# Side-chain changes in a nanobody against human Protocadherin-16

The starting design was a nanobody (VHH) that sat across strands and loops of a cadherin domain of human Protocadherin-16, using all three CDR loops and part of its framework.

Target sequence: GSAHLSLEVPEGQDPQTLTMLRASDPDVGANGQLQYRILDGDPSGAFVLDLASGEFGTMRPLDREVEPAFQLRIEARDGGQPALSATLLLTVTVLDANDHAPAF

Starting nanobody: QVQLQESGGGLVQAGGSLRLSCAASGYTSGIRAMGWYRQAPGKEREFVAAIDPSGKTSYADSVKGRFTISRDNAKNTVYLQMNSLKPEDTAVYYCAAYVFPTFDSEIYWGQGTQVTVSS

Predicted starting complex, target first:
Amino acid sequence: GSAHLSLEVPEGQDPQTLTMLRASDPDVGANGQLQYRILDGDPSGAFVLDLASGEFGTMRPLDREVEPAFQLRIEARDGGQPALSATLLLTVTVLDANDHAPAF
Amino acid sequence: QVQLQESGGGLVQAGGSLRLSCAASGYTSGIRAMGWYRQAPGKEREFVAAIDPSGKTSYADSVKGRFTISRDNAKNTVYLQMNSLKPEDTAVYYCAAYVFPTFDSEIYWGQGTQVTVSS
């Protein structure tokens, strides 16, 4: 029962922002700010996630033949005592550079 | 705007080592990753290595185990230690900074530094 997001990214592109992640947790703690982390799913270092802003993007070009998809667990954590958190399951599918309709 | 100053290129014999440096200045608070690309004559630019502010690294398969990227966040500087160099590593090496000043991402490039590996 976690939030899910799916993204599609063409292979071979220069590093770029893919989306801004935003948790809508109604229990945002006393500090009002959330911190975002990739908990797992990126052992090769393909992505960057800004701790404060939630800006999510690639850190290098992706290669579909090496890694056709990523399944990331993203945490949004408040500054409370104890800290409260929510988890997002994020699937990134790497598209073939020629993943266009066949041409006749 | 981000300015990138590369240094450390040169001529080295096969099997040798070089260390490249890249210092960033200007709008550095928006940098989300820094890294290195390279371009040999007549070839497309290719990714070499990158590092983010947390120290997470990524490498091209062709350099893994031979090259090490590292950083000094206080100086906004990244380093590429290149060991066991081969003639195939000959290229202009470009520093790159991936920046998020807005939702539209920007990548900034240095002027390049020549690395030549002689056999």

Residues are numbered sequentially along each chain, without an antibody scheme. In CDR2, Lys56 formed a salt bridge with target Asp42, and Ser58 hydrogen-bonded to the neighboring target loop. Arg32 of CDR1 paired with target Asp50, CDR3 lay along target Pro15 to Thr17, and framework Tyr37 and Phe47 rested against target Pro61. All structures and effects on binding were computed, and none was tested experimentally. Each variant was built from and compared with the incumbent, the best design up to that point.

## Tyr98Leu

Tyr98Leu in CDR3 was predicted to boost binding and was carried forward. The tyrosine had touched target Pro15, Gln16 and Val48 and hydrogen-bonded to the target backbone at Gln16 and Thr17, whereas leucine kept only the nonpolar contact with Pro15. Binder Ile107 now reached target Asp14, and binder Asp52 eased off target Met59. The smaller side chain may have let CDR3 settle better, although the contacts alone did not explain the gain.

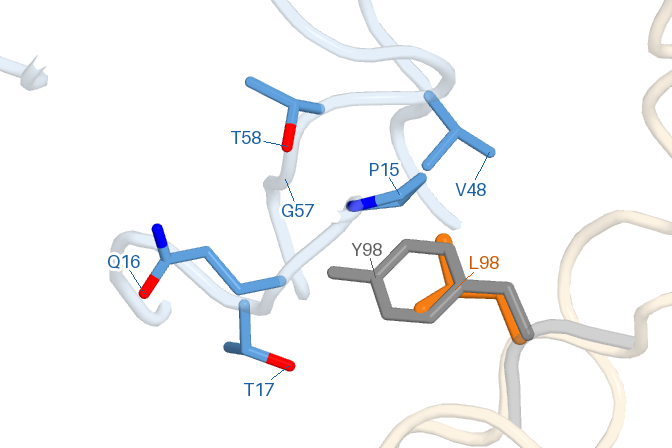
Tyr98Leu near target Pro15, Gln16, Thr17 and Val48, with the old side chain gray, the new one orange and target residues blue. Each close-up shows one of several predicted models, with close polar atoms joined by dashes; the discussion ignores those that don't recur across predictions.

## Arg32His + Ser58Glu

Predicted affinity fell sharply with Arg32His + Ser58Glu, and the nanobody could not be placed reliably. Arg32 had paired with target Asp50, while Ser58 had hydrogen-bonded to target Arg60 and the target backbone at Ser44 and Gly45. A longer, charged glutamate may not fit so close to that backbone, but the two changes were not separated.

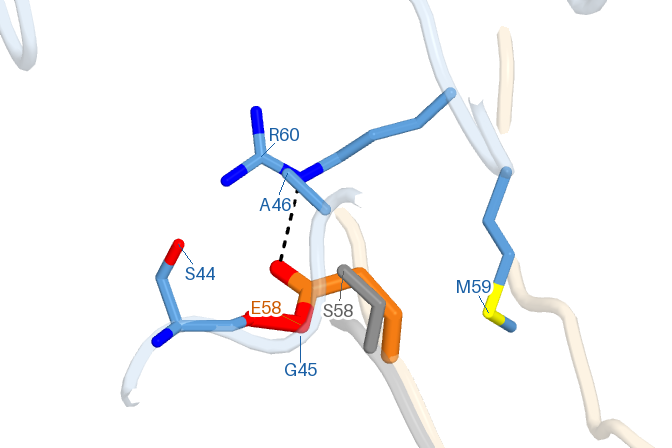
Ser58Glu beside target Ser44, Gly45 and Arg60.

## Glu106Asn + Ile107Trp

The CDR3 variant Glu106Asn + Ile107Trp was predicted to bind more weakly. In the incumbent, Glu106 lay against target Gln16 and hydrogen-bonded to the backbone of target Thr17, and the shorter asparagine only grazed them. Tryptophan met target Asp14 and Pro15, as isoleucine had. New contacts from binder Lys56 to target Met59 and binder Leu98 to target Gln16 apparently did not compensate.

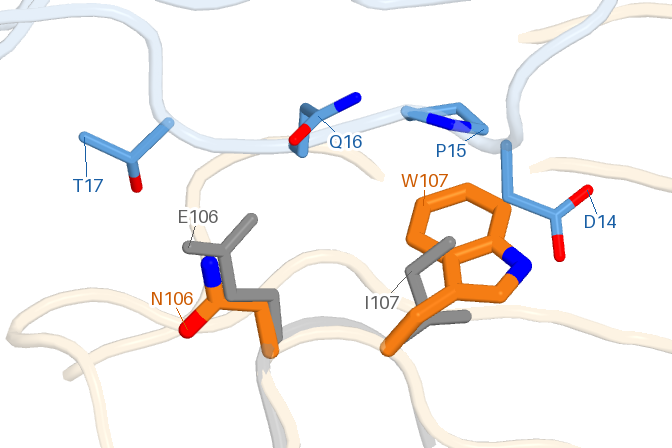
Glu106Asn + Ile107Trp along target Asp14 to Thr17.

## Leu98Thr + Glu106His

The calculation disfavored Leu98Thr + Glu106His. Threonine still touched target Pro15, though it offers less nonpolar surface than leucine, and binder Asp52 regained target Met59. Histidine kept neither the glutamate's contact with target Gln16 nor its hydrogen bond to target Thr17. Either change could have contributed.

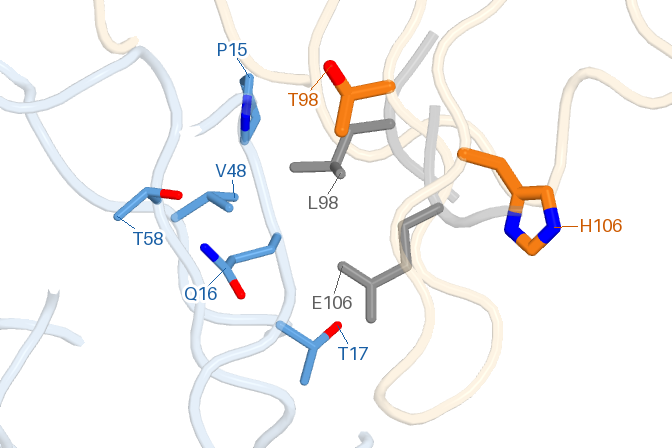
Leu98Thr + Glu106His near target Pro15, Gln16 and Thr17.

## Lys56Glu

Lys56Glu alone was predicted to diminish binding greatly. This CDR2 lysine had paired with target Asp42, lain against target Gly45 and hydrogen-bonded to the backbone of target Phe47. Glutamate lost all of this and merely brushed target Met59. The site probably needs a positive hydrogen-bond donor, since a carboxylate would repel the aspartate and cannot donate to a backbone carbonyl.

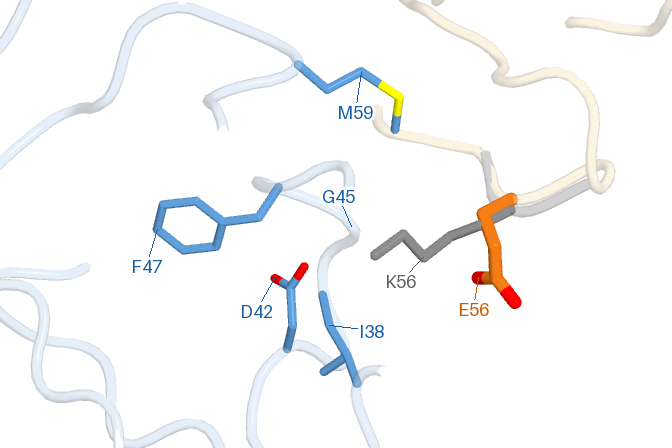
Lys56Glu among target Asp42, Gly45, Phe47 and Met59.

## Ser58Lys + Phe100Trp

Ser58Lys + Phe100Trp was strongly disfavored by the calculation, which found no dependable binding orientation. Lysine replaced the small hydroxyl side chain tucked against target Ser44 and Gly45, and it may have crowded that loop or repelled target Arg60. Tryptophan also enlarged a CDR3 ring that had rested on target Val48 and Glu55, so the cause remained unresolved.

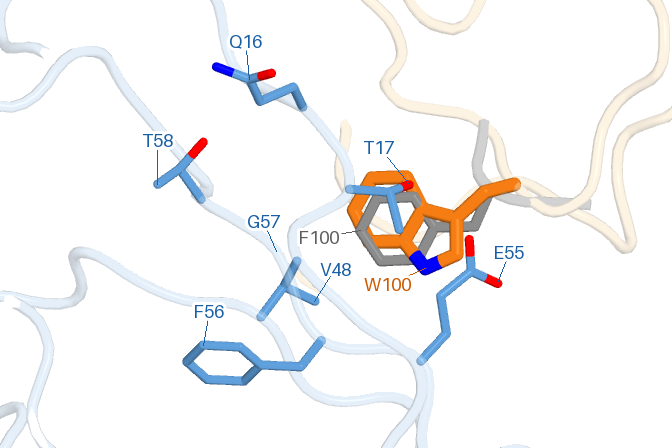
Phe100Trp, overlaid on the earlier design's pose, near target Val48 and Glu55.

## Arg32Asp + Lys56Thr

With Arg32Asp + Lys56Thr, predicted affinity dropped steeply and the nanobody's position became uncertain. The changes removed the positive partners of target Asp50 and Asp42 and added a negative charge. A poor electrostatic match to this acidic surface was a plausible reason.

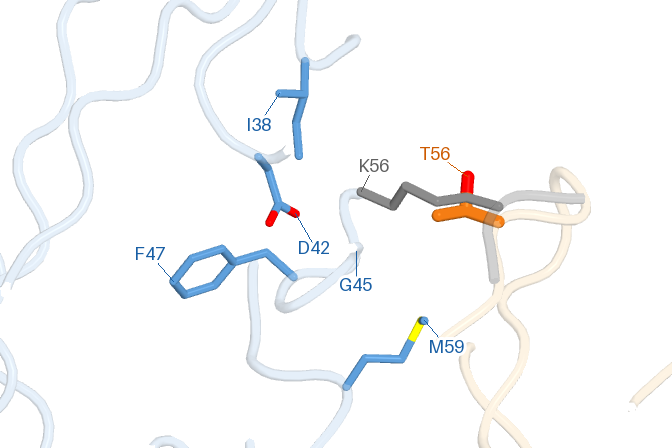
Lys56Thr near target Asp42, Gly45 and Phe47.

## Ile51Trp + Glu106Leu

Ile51Trp + Glu106Leu was predicted to bind far more weakly. Leucine stayed against target Gln16, but its side chain could not hydrogen-bond to target Thr17. CDR2 position 51 only skimmed target Met59 before and after. These modest differences did not account for so large a loss; the bulky tryptophan may have disturbed CDR2 itself.

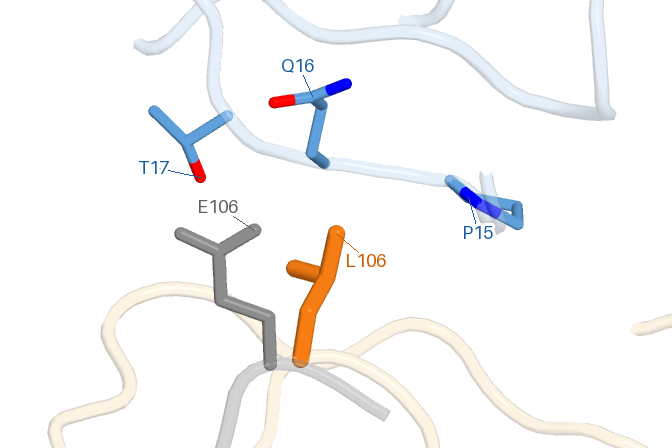
Glu106Leu beside target Pro15, Gln16 and Thr17.

## Thr57Glu + Ser58Asn

A large fall in predicted affinity followed Thr57Glu + Ser58Asn in CDR2, and no well-defined complex emerged. Thr57 had made only glancing contact with target Ser44, Gly45 and Met59, while Ser58 had bonded directly to the target backbone. Asparagine can form hydrogen bonds but may be too large to copy serine's geometry. The added negative charge could also have mattered.

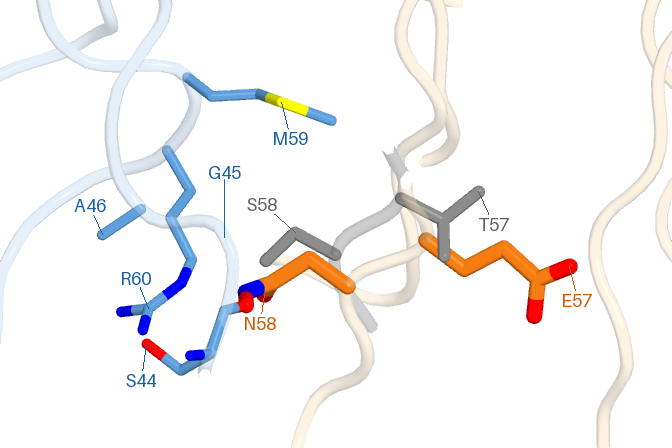
Thr57Glu + Ser58Asn near target Ser44, Gly45, Met59 and Arg60.

## Arg32Phe + Glu106Arg

Arg32Phe + Glu106Arg was predicted to diminish binding. Phenylalanine touched target Asp50 but could not form the salt bridge, and the new arginine let go of target Gln16 and Thr17. Elsewhere in CDR3, the Thr102 backbone hydrogen-bonded to target Glu55 and Phe103 reached target Met20, apparently without making up the difference.

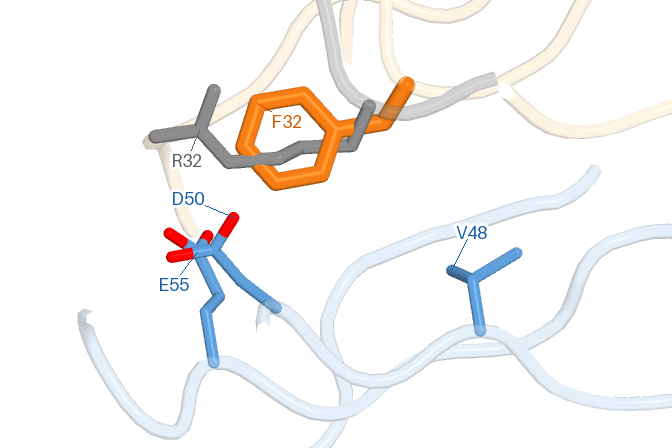
Arg32Phe near target Val48, Asp50 and Glu55.

## Pro53Arg + Ser54Tyr

Predicted affinity rose with Pro53Arg + Ser54Tyr, and both changes joined Tyr98Leu in the incumbent. Neither original CDR2 residue had held a lasting contact. Arg53 now formed a salt bridge with target Asp50, while Tyr54 leaned on target Leu51 and hydrogen-bonded to its backbone. The longer side chains probably helped by extending the interface, though their separate shares were unknown.

The backbone of binder Tyr59 also gained a hydrogen bond to target Arg60, and binder Ile107 lost target Asp14. In this incumbent, binder Arg32 paired with target Glu55.

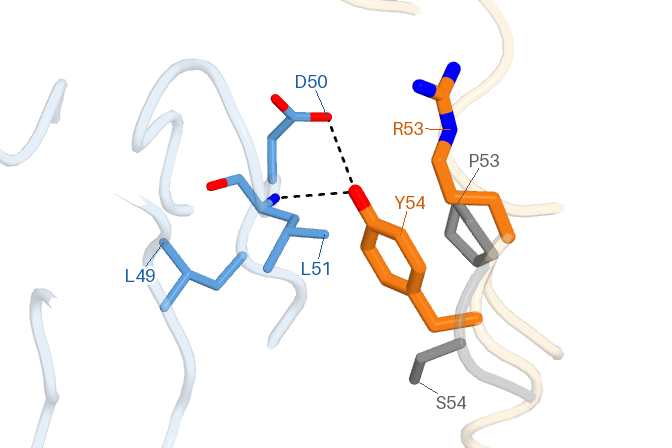
Pro53Arg + Ser54Tyr beside target Leu49, Asp50 and Leu51.

## Lys56Arg + Ser58Arg

The calculation heavily disfavored Lys56Arg + Ser58Arg and left the binding mode unsettled. Arginine preserved the charge that had paired Lys56 with target Asp42, but in a broader group. At binder position 58 it replaced a serine fitted closely against target Gly45 and Arg60. Crowding at either site was a possible cause.

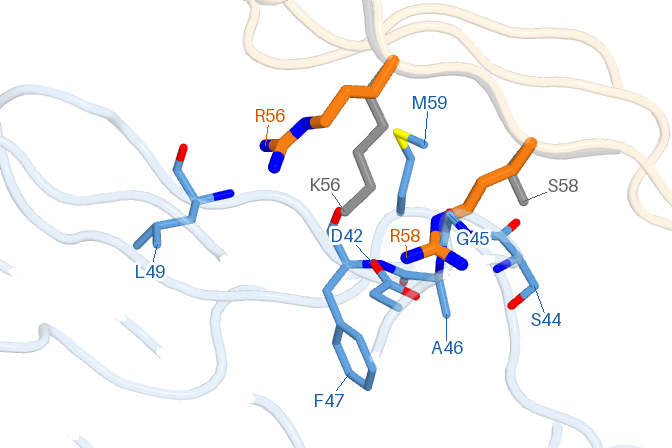
Lys56Arg + Ser58Arg, overlaid on the earlier design's pose, near target Asp42, Ser44 and Gly45.

## Phe100Ala + Ile107Val

Phe100Ala + Ile107Val left predicted affinity about the same and was not kept. Alanine gave up most of the ring's contact with target Glu55, while valine preserved the contact with target Pro15. Binder Arg32 settled against target Glu55 and hydrogen-bonded to its backbone, perhaps offsetting the missing ring.

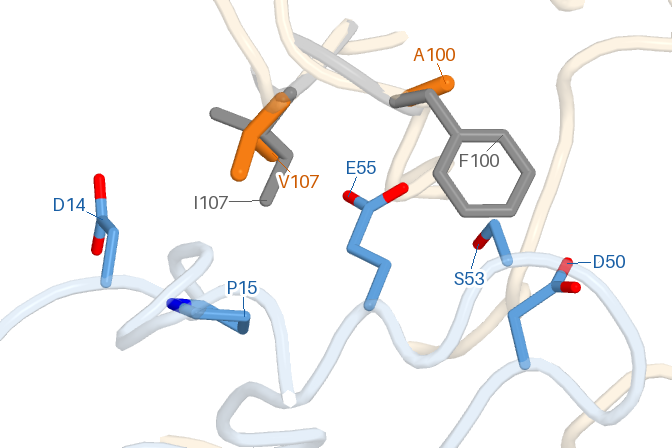
Phe100Ala + Ile107Val with target Asp14, Pro15 and Glu55.

## Phe100Ala + Glu106Lys

The calculation was essentially indifferent to Phe100Ala + Glu106Lys, so the incumbent stood. Alanine again scarcely reached target Glu55, and lysine picked up a contact with target Gln16. Glu106 no longer had a stable target partner in this incumbent, which may explain why reversing its charge was tolerated.

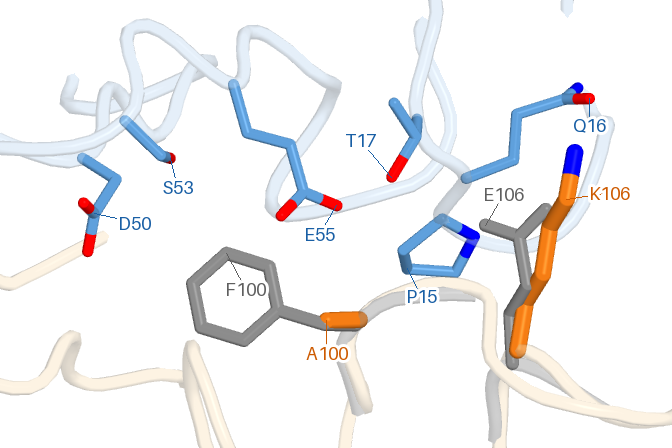
Phe100Ala + Glu106Lys with target Gln16, Thr17 and Glu55.

## Asp52Met

Asp52Met was predicted to weaken binding severely, and the variant had no trustworthy placement. The aspartate had only lightly touched target Val48 and Met59, so direct contacts did not explain the result. It may help hold CDR2 in shape, or the longer methionine may have lacked room.

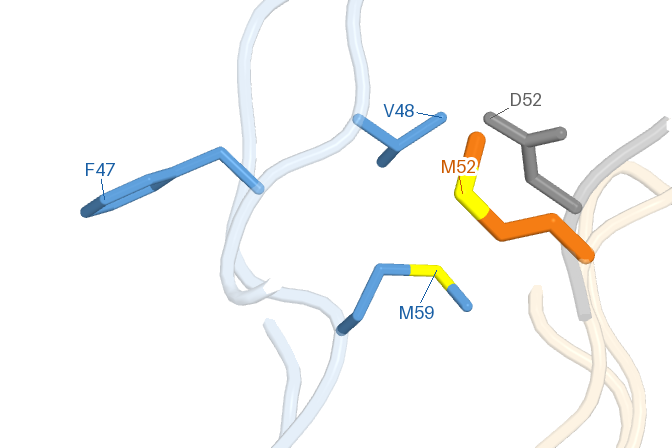
Asp52Met near target Phe47, Val48 and Met59.

## Arg32Ser

Predicted binding was little altered by Arg32Ser, which was not adopted. Serine lost the salt bridge from CDR1 to target Glu55 and formed no lasting replacement. That bridge therefore appeared dispensable in this incumbent, where binder Arg53 was engaging target Asp50.

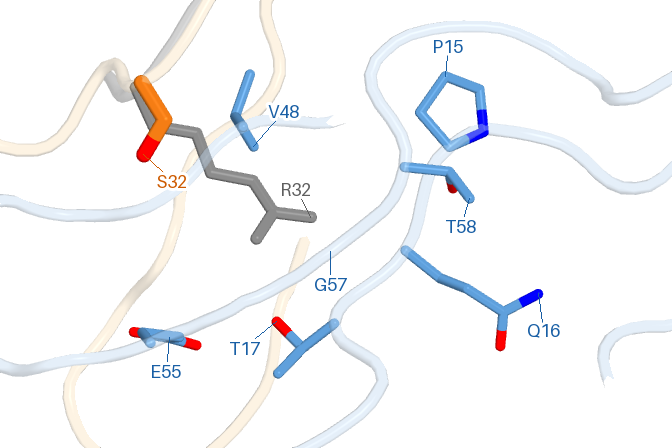
Arg32Ser with target Val48 and Glu55.

## Tyr54Pro + Leu98Val

Tyr54Pro + Leu98Val was predicted to bind much more weakly, with no clear docking arrangement. Proline removed the side chain that had engaged target Leu51 and may also have distorted the CDR2 backbone. Valine shortened the side chain that had met target Pro15. Neither effect was isolated.

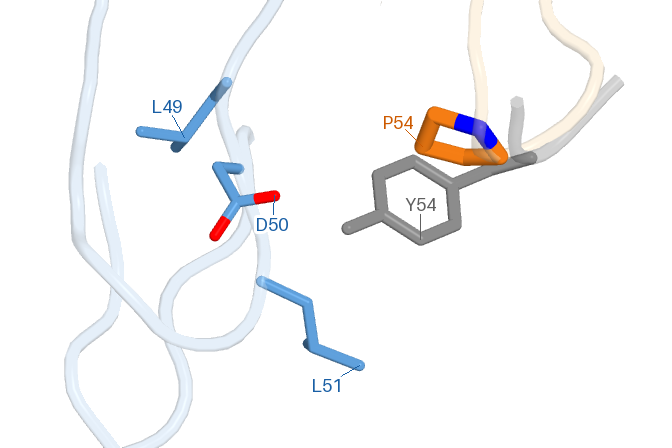
Tyr54Pro, overlaid on the earlier design's pose, beside target Leu49, Asp50 and Leu51.

## Thr28Ile + Phe100Ala

Thr28Ile + Phe100Ala made no appreciable difference to predicted affinity and was set aside. CDR1 position 28 had no persistent target contact with either side chain, and alanine largely withdrew from target Glu55. Binder Ile107 regained target Asp14, while binder Tyr59 lost its backbone hydrogen bond to target Arg60.

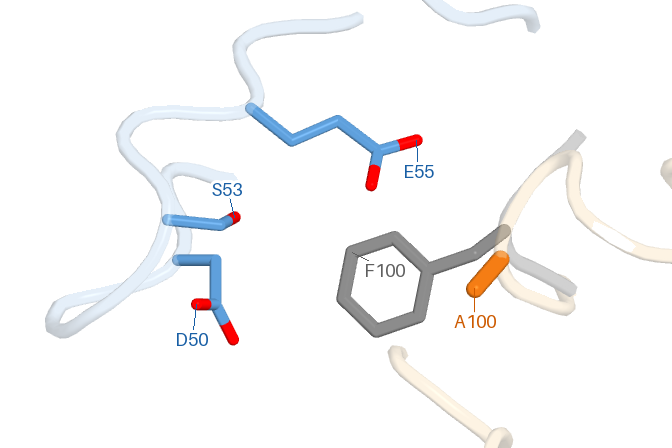
Phe100Ala near target Asp50, Ser53 and Glu55.

## Tyr98Leu + Pro53Arg + Ser54Tyr

The best design overall carried Tyr98Leu + Pro53Arg + Ser54Tyr. It was predicted to bind far more tightly than the starting nanobody, and its interface was modeled with confidence.

Final nanobody: QVQLQESGGGLVQAGGSLRLSCAASGYTSGIRAMGWYRQAPGKEREFVAAIDRYGKTSYADSVKGRFTISRDNAKNTVYLQMNSLKPEDTAVYYCAALVFPTFDSEIYWGQGTQVTVSS

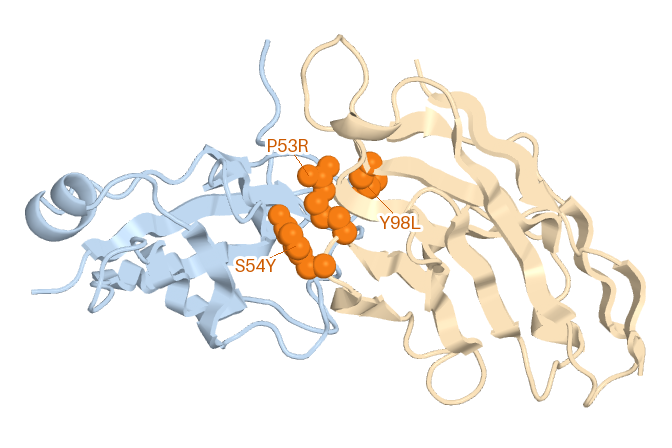
The whole final complex, with the target pale blue, the binder pale orange and the side chains that differ from the start as orange spheres.

## What the predictions favored

The predictions favored a binder anchored through CDR2, with lysine at position 56 facing target Asp42 and a small hydroxyl side chain at 58 against target Ser44, Gly45 and Arg60. Arginine at 53 and tyrosine at 54, introduced together, extended that anchor to target Asp50 and Leu51. Nonpolar contacts surrounded it: binder Ala33 and Ala50 on target Met59, framework Tyr37 and Phe47 on target Pro61, and binder Leu98 and Ile107 on target Pro15, with leucine preferred to tyrosine at 98. Framework Arg45 added a salt bridge to target Asp14.

The clearest things to avoid were a negative charge at binder position 56 and methionine in place of Asp52, each strongly disfavored on its own. Every variant that enlarged Ser58 also fared very poorly, as did those with tryptophan at 51 or proline at 54, although each carried a second change. Once Arg53 and Tyr54 were present, binder positions 28, 32, 100, 106 and 107 tolerated the replacements tried, with no predicted gain.